Antibody substitutions against an integrase DNA-binding domain

A lone cysteine, flanked by a lysine and an arginine in a highly charged loop, marks the site on this target, an integrase DNA-binding domain-containing protein from Bacillota. The binder is an antibody Fv. All structures and binding effects described here are computed, and none is measured.

Target sequence: MISKRRDDKCRVLQQGEWQEPSGRYRYKYTDSLGKRKILYSWRLKEADKMPEGKRADLSLREKERKVQSLQMQGITGSNI

Starting design: VH: QVQLVQSGAEVKKPGASVKVSCKASGYSITDGWMSWVRQAPGQGLEWMGVIYHENVTDYAQKLQGRVTMTTDTSTSTAYMELRSLRSDDTAVYYCARRDYSQSEVWGQGTTVTVSS VL: DIQMTQSPSSLSASVGDRVTITCRASEDIEEVLSWYQQKPGKAPKLLIYAASILQTGVPSRFSGSGSGTDFTLTISSLQPEDFATYYCQQLDSDRTFGQGTKLEIK

Here is the predicted structure of the unmutated complex.
């Protein structure tokens, strides 16, 4: 049986999502030009608390939804 | 084999500070996260906070402002400092380490007694 | 802050009994919940994570279920070594513990 990858709260991380040793989340994807891109956030989900001393930012999954929406419309800052 | 060994018992006066150490062996402290949990005599478990690599911390709201957690990767040792001690801070203090595989190891506990 | 309420606070049961301990969260925490066993004078031991996943080395008589706000730990056939206090812990926000359930074996 292959274990699902989980964060420090035991939540299942989706394909392309990782939690770094610092607790920061990253999401790796390929854009419409075939280039590898990385999104970062200290929060996985919108409801998560921001760590002390870190500037407010969107959660990782909010950023993922924005990128996915732009890719569906063909808008990723690229021209093919 | 992973082990966490904590510093010895402490007796403190109200208003003082205490710093408990937690030395990891059998792994690098950067391979997981360290939580601190305390337990007052006859009472339940209370989460105090967590420390990640690069000293990124998240503290229980009740303790915000009185607690500092740090790590020293050169000695594989985590520290928890609690300041402005009160009698209701009397407890056994535990460190616990978890990794990405959800393996979890606990220290033996450190008794801190705060008496006036 | 998410409050975790355990029931019962204590119970007595016989070897071989089926024992159920419940935990209720004040907010929806999905499956972000762990169960711990603590014997007198010892550090807690993780039994179950993600509400239902049994930790390596934990006997199969232990099981967990639930999601959202209502969670259950079950011991299907109680053994003498199961005398302990059991805690739930939510990991969603501030990682709070329940008050504990003391299990006495008669």
């Amino acid at each position: 049986m292959i274990s699902k990858r989980r964060d420090d709260k035991c939540r299942v991380l989706q394909q392309g999502e990782w939690q770094e040793p610092s607790g920061r989340y990253r999401y790796k994807y390929t854009d419409s030009l075939g280039k590898r891109k990385i999104l970062y956030s200290w929060r996985l989900k919108e409801a998560d608390k921001m760590p002390e001393g870190k500037r407010a930012d969107l959660s990782l999954r909010e950023k993922e939804r924005k990128v996915q929406s732009l890719q569906m419309q063909g808008i990723t800052g690229s021209n093919i | 084999q992973v082990q966490l060994v904590q510093s010895g018992a402490e007796v403190k006066k109200p208003g003082a500070s205490v710093k408990v150490s937690c030395k990891a062996s059998g792994y690098s402290i950067t391979d997981g996260w360290m939580s601190w949990v305390r337990q007052a005599p006859g009472q339940g478990l209370e989460w105090m906070g967590v420390i990640y690599h690069e000293n990124v911390t998240d503290y229980a709201q009740k303790l915000q402002g009185r607690v500092t957690m740090t790590t020293d990767t050169s000695t594989s040792t985590a520290y928890m400092e609690l300041r402005s001690l009160r009698s209701d801070d009397t407890a056994v203090y535990y460190c616990a380490r978890r990794d990405y595989s959800q393996s979890e190891v606990w220290g033996q506990g450190t008794t801190v007694t705060v008496s006036s | 802050d998410i409050q975790m309420t355990q029931s019962p606070s204590s119970l007595s049961a016989s070897v071989g009994d089926r024992v159920t301990i419940t935990c209720r969260a004040s907010e929806d925490i999905e499956e972000v919940l762990s169960w711990y066993q603590q014997k007198p004078g010892k550090a807690p031991k993780l039994l179950i994570y993600a509400a239902s996943i049994l930790q390596t080395g934990v006997p199969s008589r232990f099981s967990g279920s639930g999601s959202g706000t209502d969670f259950t730990l079950t011991i299907s056939s109680l053994q003498p070594e199961d005398f302990a206090t059991y805690y739930c812990q939510q990991l969603d926000s501030d990682r709070t513990f329940g008050q504990g359930t003391k299990l006495e074996i008669k």

The prefixes H: and L: mark the antibody's heavy and light chains, each numbered sequentially, and unprefixed residues belong to the target. Each variant is compared with the template, meaning the best design up to that point.

1. What does H:T57K do in CDR-H2? It is computed to be neutral, so the template stands. H:Thr57 only grazes Glu52, whereas the lysine forms a backbone-to-backbone hydrogen bond with it. H:Val56 also picks up Pro51, and H:Tyr100 picks up Asp8. The new positive charge finds no salt bridge, and the added contacts bring no clear benefit.

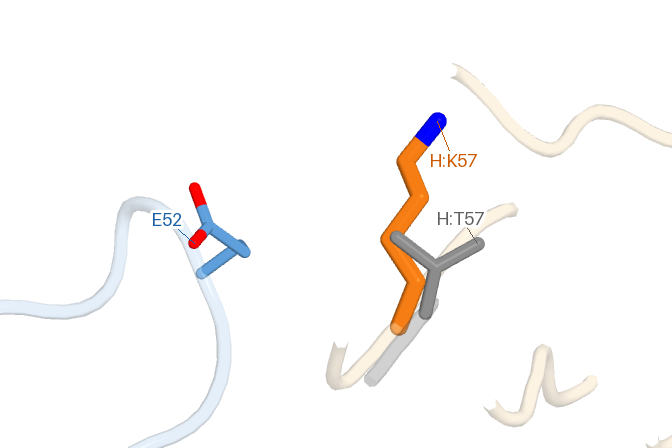
H:T57K beside Glu52, with the old side chain in gray, the new one in orange and target residues in blue. Dashes in these pictures mark polar contacts in a single prediction; a bond that most other predictions lack is treated as absent in the text.

2. How does L:E30W fare in CDR-L1? The variant is expected to be a much weaker binder and is set aside. L:Glu30 forms a salt bridge with Lys45, which tryptophan cannot do. The modelled complex becomes too uncertain to assign new contacts, so the lost charge and the added bulk are both possible causes.

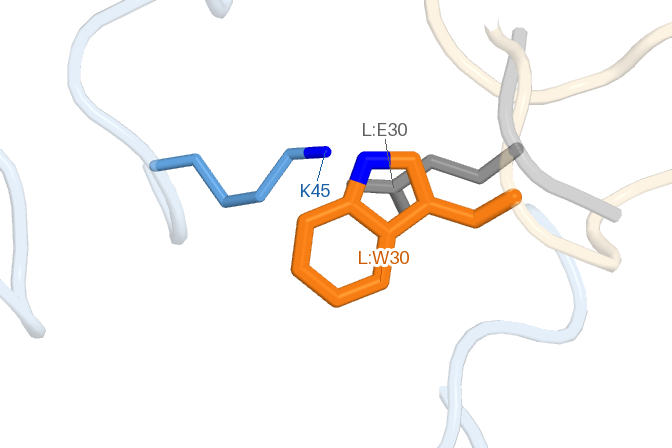
L:E30W and target Lys45.

3. What comes of H:D58L in CDR-H2? This substitution is computed to be favorable and enters the template. The aspartate's salt bridge with Lys49 gives way to leucine packing against Lys49 and Pro51. Nearby, H:Val56 gains Pro51 and H:Thr57 gains a backbone hydrogen bond with Glu52. Similar neighboring gains accompany the neutral H:T57K, so the leucine itself probably makes the difference. A proline ring and the hydrocarbon stem of a lysine offer a good surface for a nonpolar side chain.

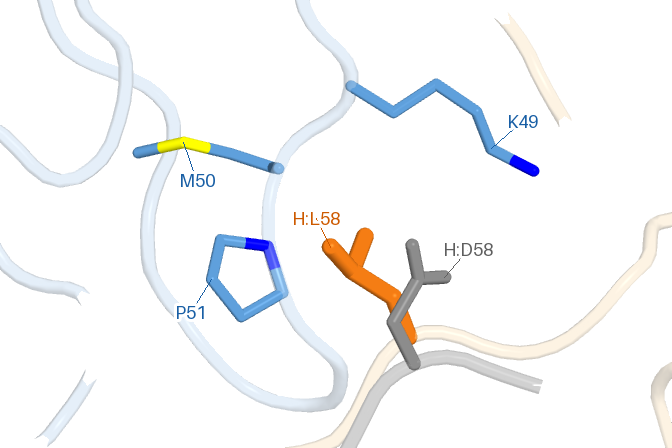
H:D58L with Lys49, Met50 and Pro51.

4. Does H:T30S matter in CDR-H1? Predicted binding is essentially unchanged, and threonine stays. H:Thr30 just brushes Pro21, and serine, one methyl group smaller, has no lasting contact with the target. There seems to be little here to lose.

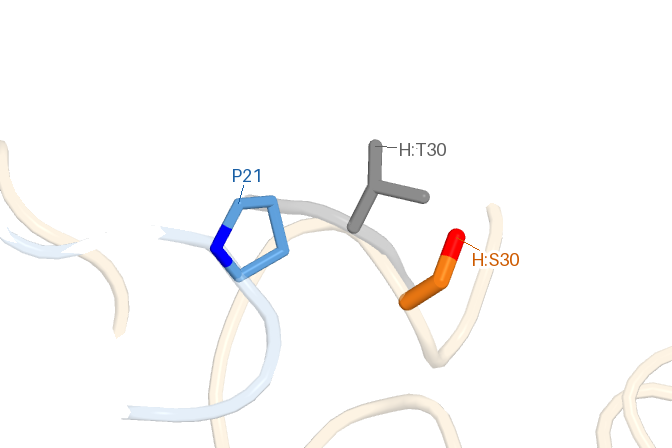
H:T30S near Pro21.

5. What happens with L:D92Y in CDR-L3? The effect is computed to be neutral, and the variant is not kept. Both residues hydrogen-bond to Lys9 through their backbone, an interaction that needs no particular side chain. Tyrosine adds packing against Ala47, apparently too little to matter.

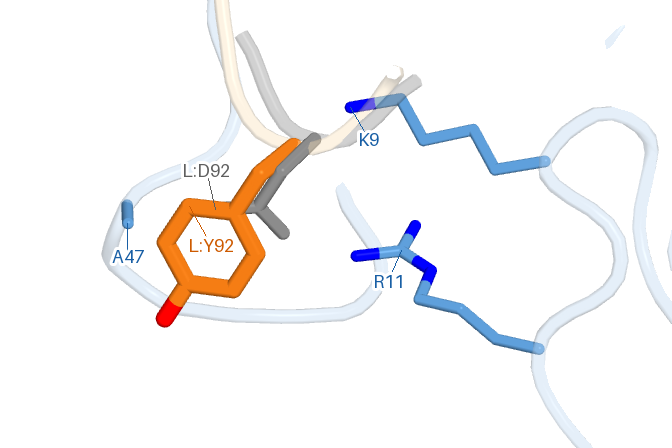
L:D92Y with Lys9, Arg11 and Ala47.

6. How does H:Y59R affect binding from CDR-H2? A weaker binder is expected, so tyrosine remains. H:Tyr59 packs against Glu52 and makes a backbone hydrogen bond to Lys49. Arginine keeps the packing and adds a salt bridge and a backbone hydrogen bond to Glu52, but loses the bond to Lys49. Elsewhere, H:Gln102 gains contact with Cys10 while L:Arg95 loses its packing on Lys9. An exposed salt bridge competes with water and may not repay what is lost.

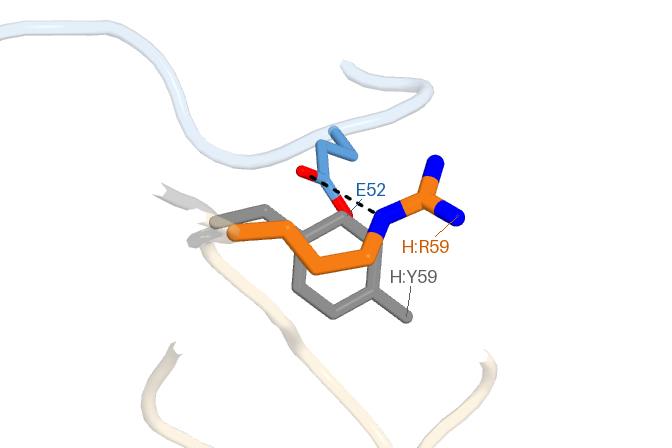
H:Y59R beside Glu52.

7. And H:Y59W at the same position? It is computed to be unfavorable and is dropped. Tryptophan still lies against Glu52, but the backbone hydrogen bond to Lys49 is again missing. That shared loss suggests that tyrosine holds this stretch in a position that neither replacement reproduces.

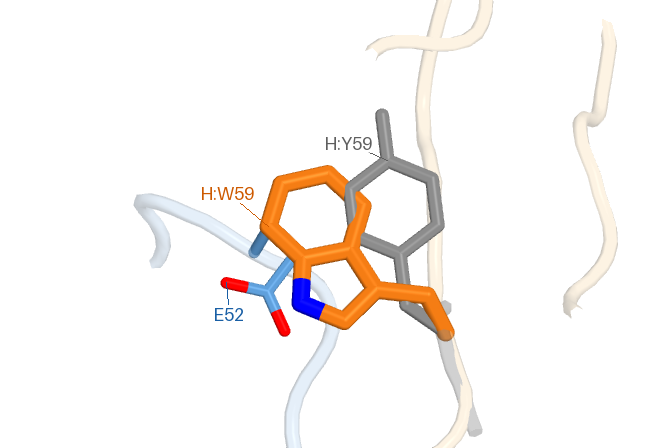
H:Y59W beside Glu52.

8. What is the effect of H:W33A in CDR-H1? The variant is expected to bind about as well as the template, which is retained. Alanine touches Asp8, as tryptophan does. H:Arg98 gains packing on Cys10 and L:Asp1 a salt bridge with Lys49, while H:Tyr100 loses its packing on Gln19. Either the large ring contributes little or these shifts compensate for it.

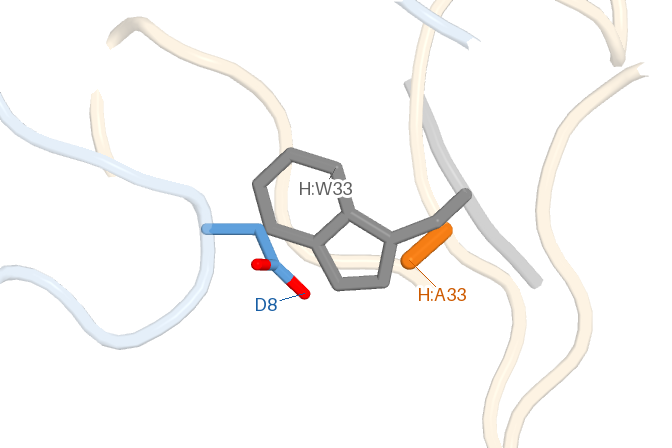
H:W33A next to Asp8.

9. Where does H:L58P lead? It is computed to be strongly unfavorable, and leucine stays. Proline loses the packing on Lys49 and Pro51, and its neighbors let go too: H:Val56 of Pro51, and both H:Thr57 and H:Tyr59 of Glu52. New contacts from H:Trp33 to Asp7 and Gln19, and from H:Arg98 to Cys10, do not make up for this. Although nonpolar, proline is short and restricts the backbone, which probably distorts this part of CDR-H2.

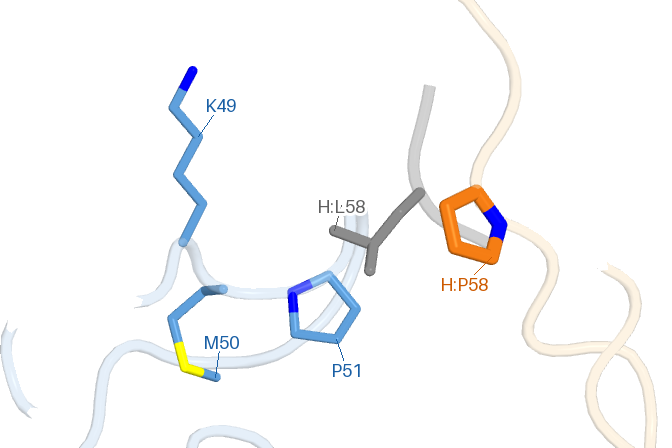
H:L58P with Lys49, Met50 and Pro51.

10. What about the framework substitution L:Y49I? No real change in binding is predicted, and it is not adopted. Tyrosine and isoleucine both rest against Cys10, suggesting that the cysteine accepts an aliphatic partner as readily as an aromatic one.

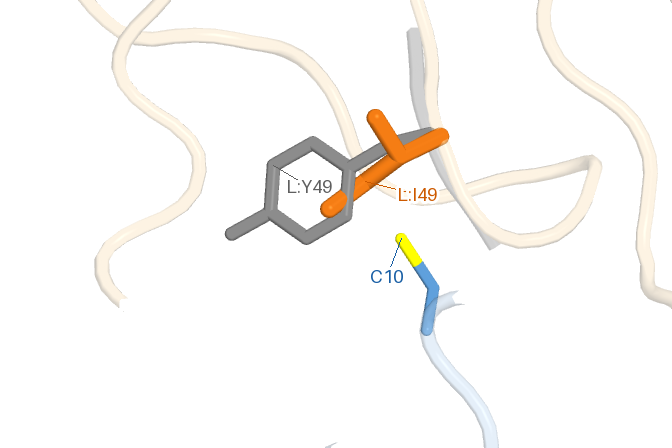
L:Y49I beside Cys10.

11. How does L:L91D turn out in CDR-L3? This variant is expected to be a weaker binder and is discarded. Leucine packs against Lys9, and aspartate does too, without forming a salt bridge. The position may face the lysine's hydrocarbon stem, where a carboxylate would shed water without gaining a charged partner.

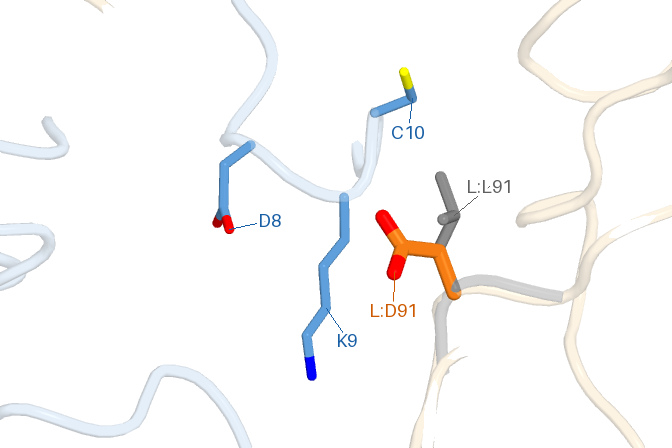
L:L91D with Asp8, Lys9 and Cys10.

12. What follows from H:V56H in CDR-H2? The computed effect is highly unfavorable, so valine is kept. H:Val56 packs against Trp42 and Pro51. Histidine retains Trp42, reaches Ser22 and Lys54, and hydrogen-bonds to Lys54, but loses Pro51. Despite the added contacts, a larger polar ring seems to fit this nonpolar patch poorly.

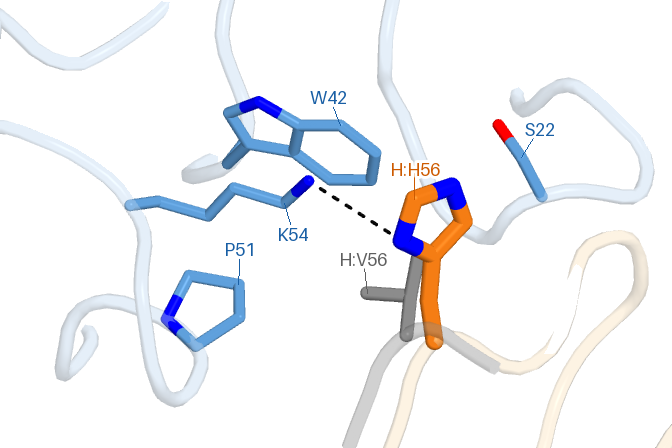
H:V56H among Ser22, Trp42, Pro51 and Lys54.

13. What does H:Y100R change in CDR-H3? Binding is predicted to stay about level, leaving the template as it is. H:Tyr100 packs against Asp7, Asp8 and Gln19, and hydrogen-bonds to Gln19 and the backbone of Glu20. Arginine instead lies against Trp18 and bonds to the backbone of Gln19, with no salt bridge to the nearby acids. One arrangement appears about as good as the other.

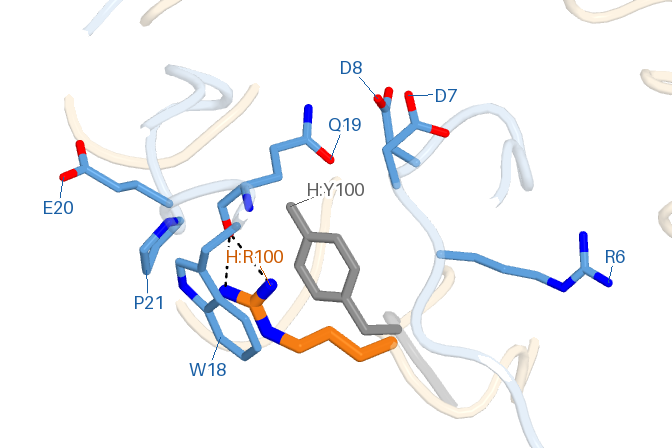
H:Y100R with Asp7, Asp8, Trp18, Gln19 and Glu20.

14. Is H:Y100L any different? It too is computed to be neutral and is not carried forward. Leucine keeps only the packing on Asp7 and makes neither of the tyrosine's hydrogen bonds. Together with the arginine variant, this suggests that the tyrosine's many contacts add little net binding.

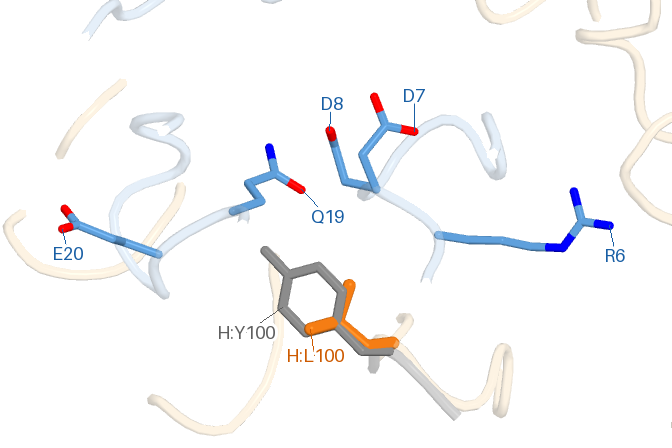
H:Y100L with Asp7, Asp8, Gln19 and Glu20.

15. How does H:T57A compare? An equivalent binder is expected, and threonine remains. The backbone-to-backbone hydrogen bond with Glu52 persists with alanine. As with the lysine tried here, the contact runs through the main chain, and the side chain seems to matter little.

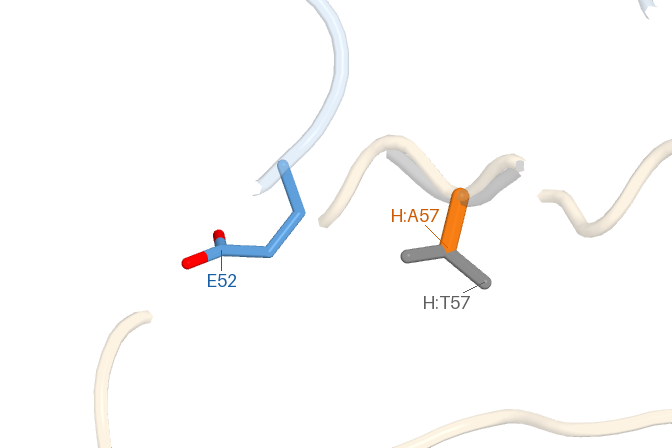
H:T57A beside Glu52.

16. What results from L:A50T in CDR-L2? The substitution is computed to be unfavorable and is left out. Alanine and threonine both make only glancing contact with Arg6 and Cys10, so the contacts do not explain the result.

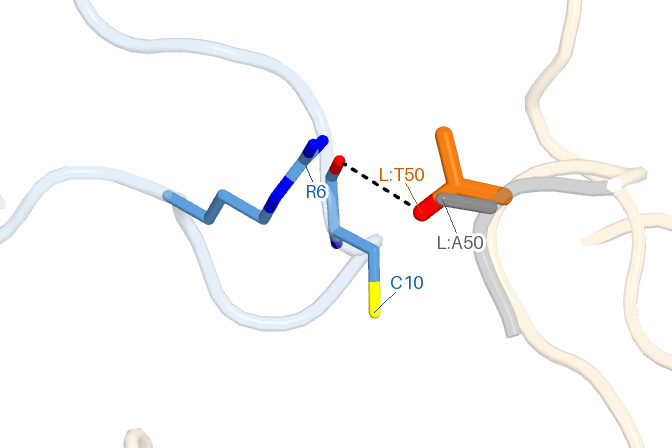
L:A50T near Arg6 and Cys10.

17. What does H:Y52F do in CDR-H2? The variant is expected to be a stronger binder and becomes the template. Phenylalanine preserves the ring's packing on Asp8, Ser22 and Gly23, while giving up the tyrosine's hydrogen bond to Asp8. That bond may not repay the cost of taking the hydroxyl out of water, and Asp8 still has a salt bridge with L:Arg95.

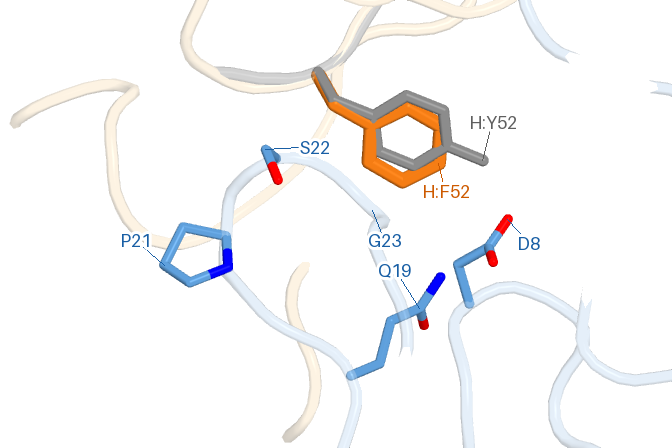
H:Y52F with Asp8, Gln19, Pro21, Ser22 and Gly23.

18. How does L:D92E play out in CDR-L3? It is computed to be favorable and is kept. The backbone hydrogen bond to Lys9 remains, and glutamate adds salt bridges with Arg11 and Lys45, despite lying near the like charge of Asp48. The extra methylene probably lets the acid reach partners that aspartate falls short of, and tyrosine has no charge to offer them.

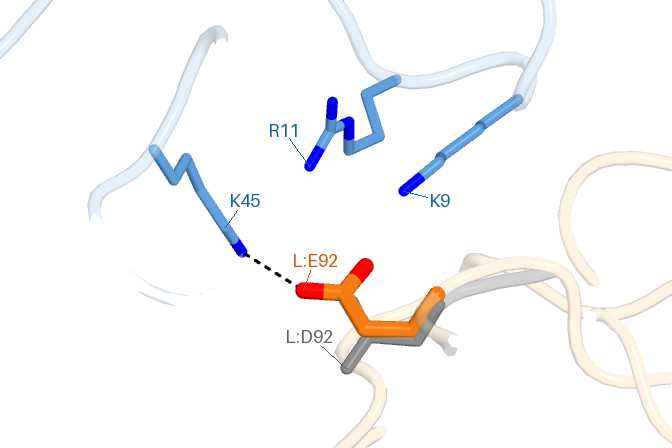
L:D92E with Lys9, Arg11 and Lys45.

The best design overall combines H:Y52F+H:D58L+L:D92E. It is expected to be a much stronger binder than the starting design, and its interface is modelled with confidence.

Final design: VH: QVQLVQSGAEVKKPGASVKVSCKASGYSITDGWMSWVRQAPGQGLEWMGVIFHENVTLYAQKLQGRVTMTTDTSTSTAYMELRSLRSDDTAVYYCARRDYSQSEVWGQGTTVTVSS VL: DIQMTQSPSSLSASVGDRVTITCRASEDIEEVLSWYQQKPGKAPKLLIYAASILQTGVPSRFSGSGSGTDFTLTISSLQPEDFATYYCQQLESDRTFGQGTKLEIK

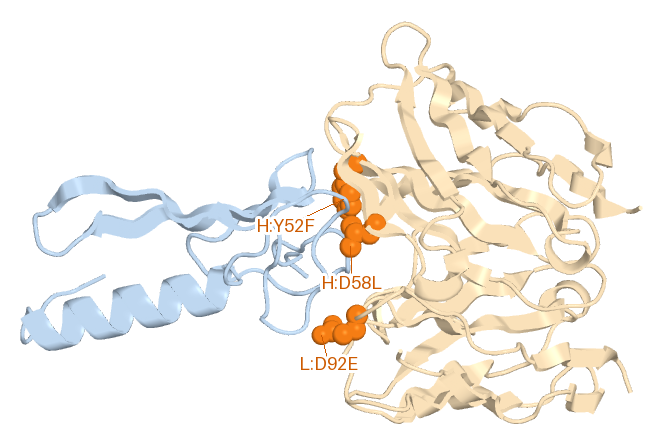
The whole final complex, with the target in pale blue, the binder in pale orange and the side chains that differ from the start as orange spheres.

What does this target want from a binder? In CDR-H2, the predictions favor nonpolar packing: phenylalanine at H:52 against Asp8, Ser22 and Gly23, a compact valine at H:56 against Trp42 and Pro51, and leucine at H:58 against Lys49 and Pro51. They also favor keeping tyrosine at H:59 beside Glu52. On the light chain, they favor glutamates at L:30 and L:92 facing Lys45 and, for L:92, Arg11, along with leucine at L:91 against Lys9 and alanine at L:50. The salt bridges from L:Asp94 to Lys49 and from L:Arg95 to Asp8 persist, but no variant tests them.

Positions H:30, H:33, H:57, H:100 and L:49 tolerate the substitutions tried. The predictions weigh most heavily against tryptophan at L:30, proline at H:58 and histidine at H:56, and also against aspartate at L:91, threonine at L:50, and arginine or tryptophan at H:59. Charge alone is a poor guide on this surface, where the predictions favor an acid that reaches a basic tip and a nonpolar side chain where the binder appears to lie along a lysine's stem.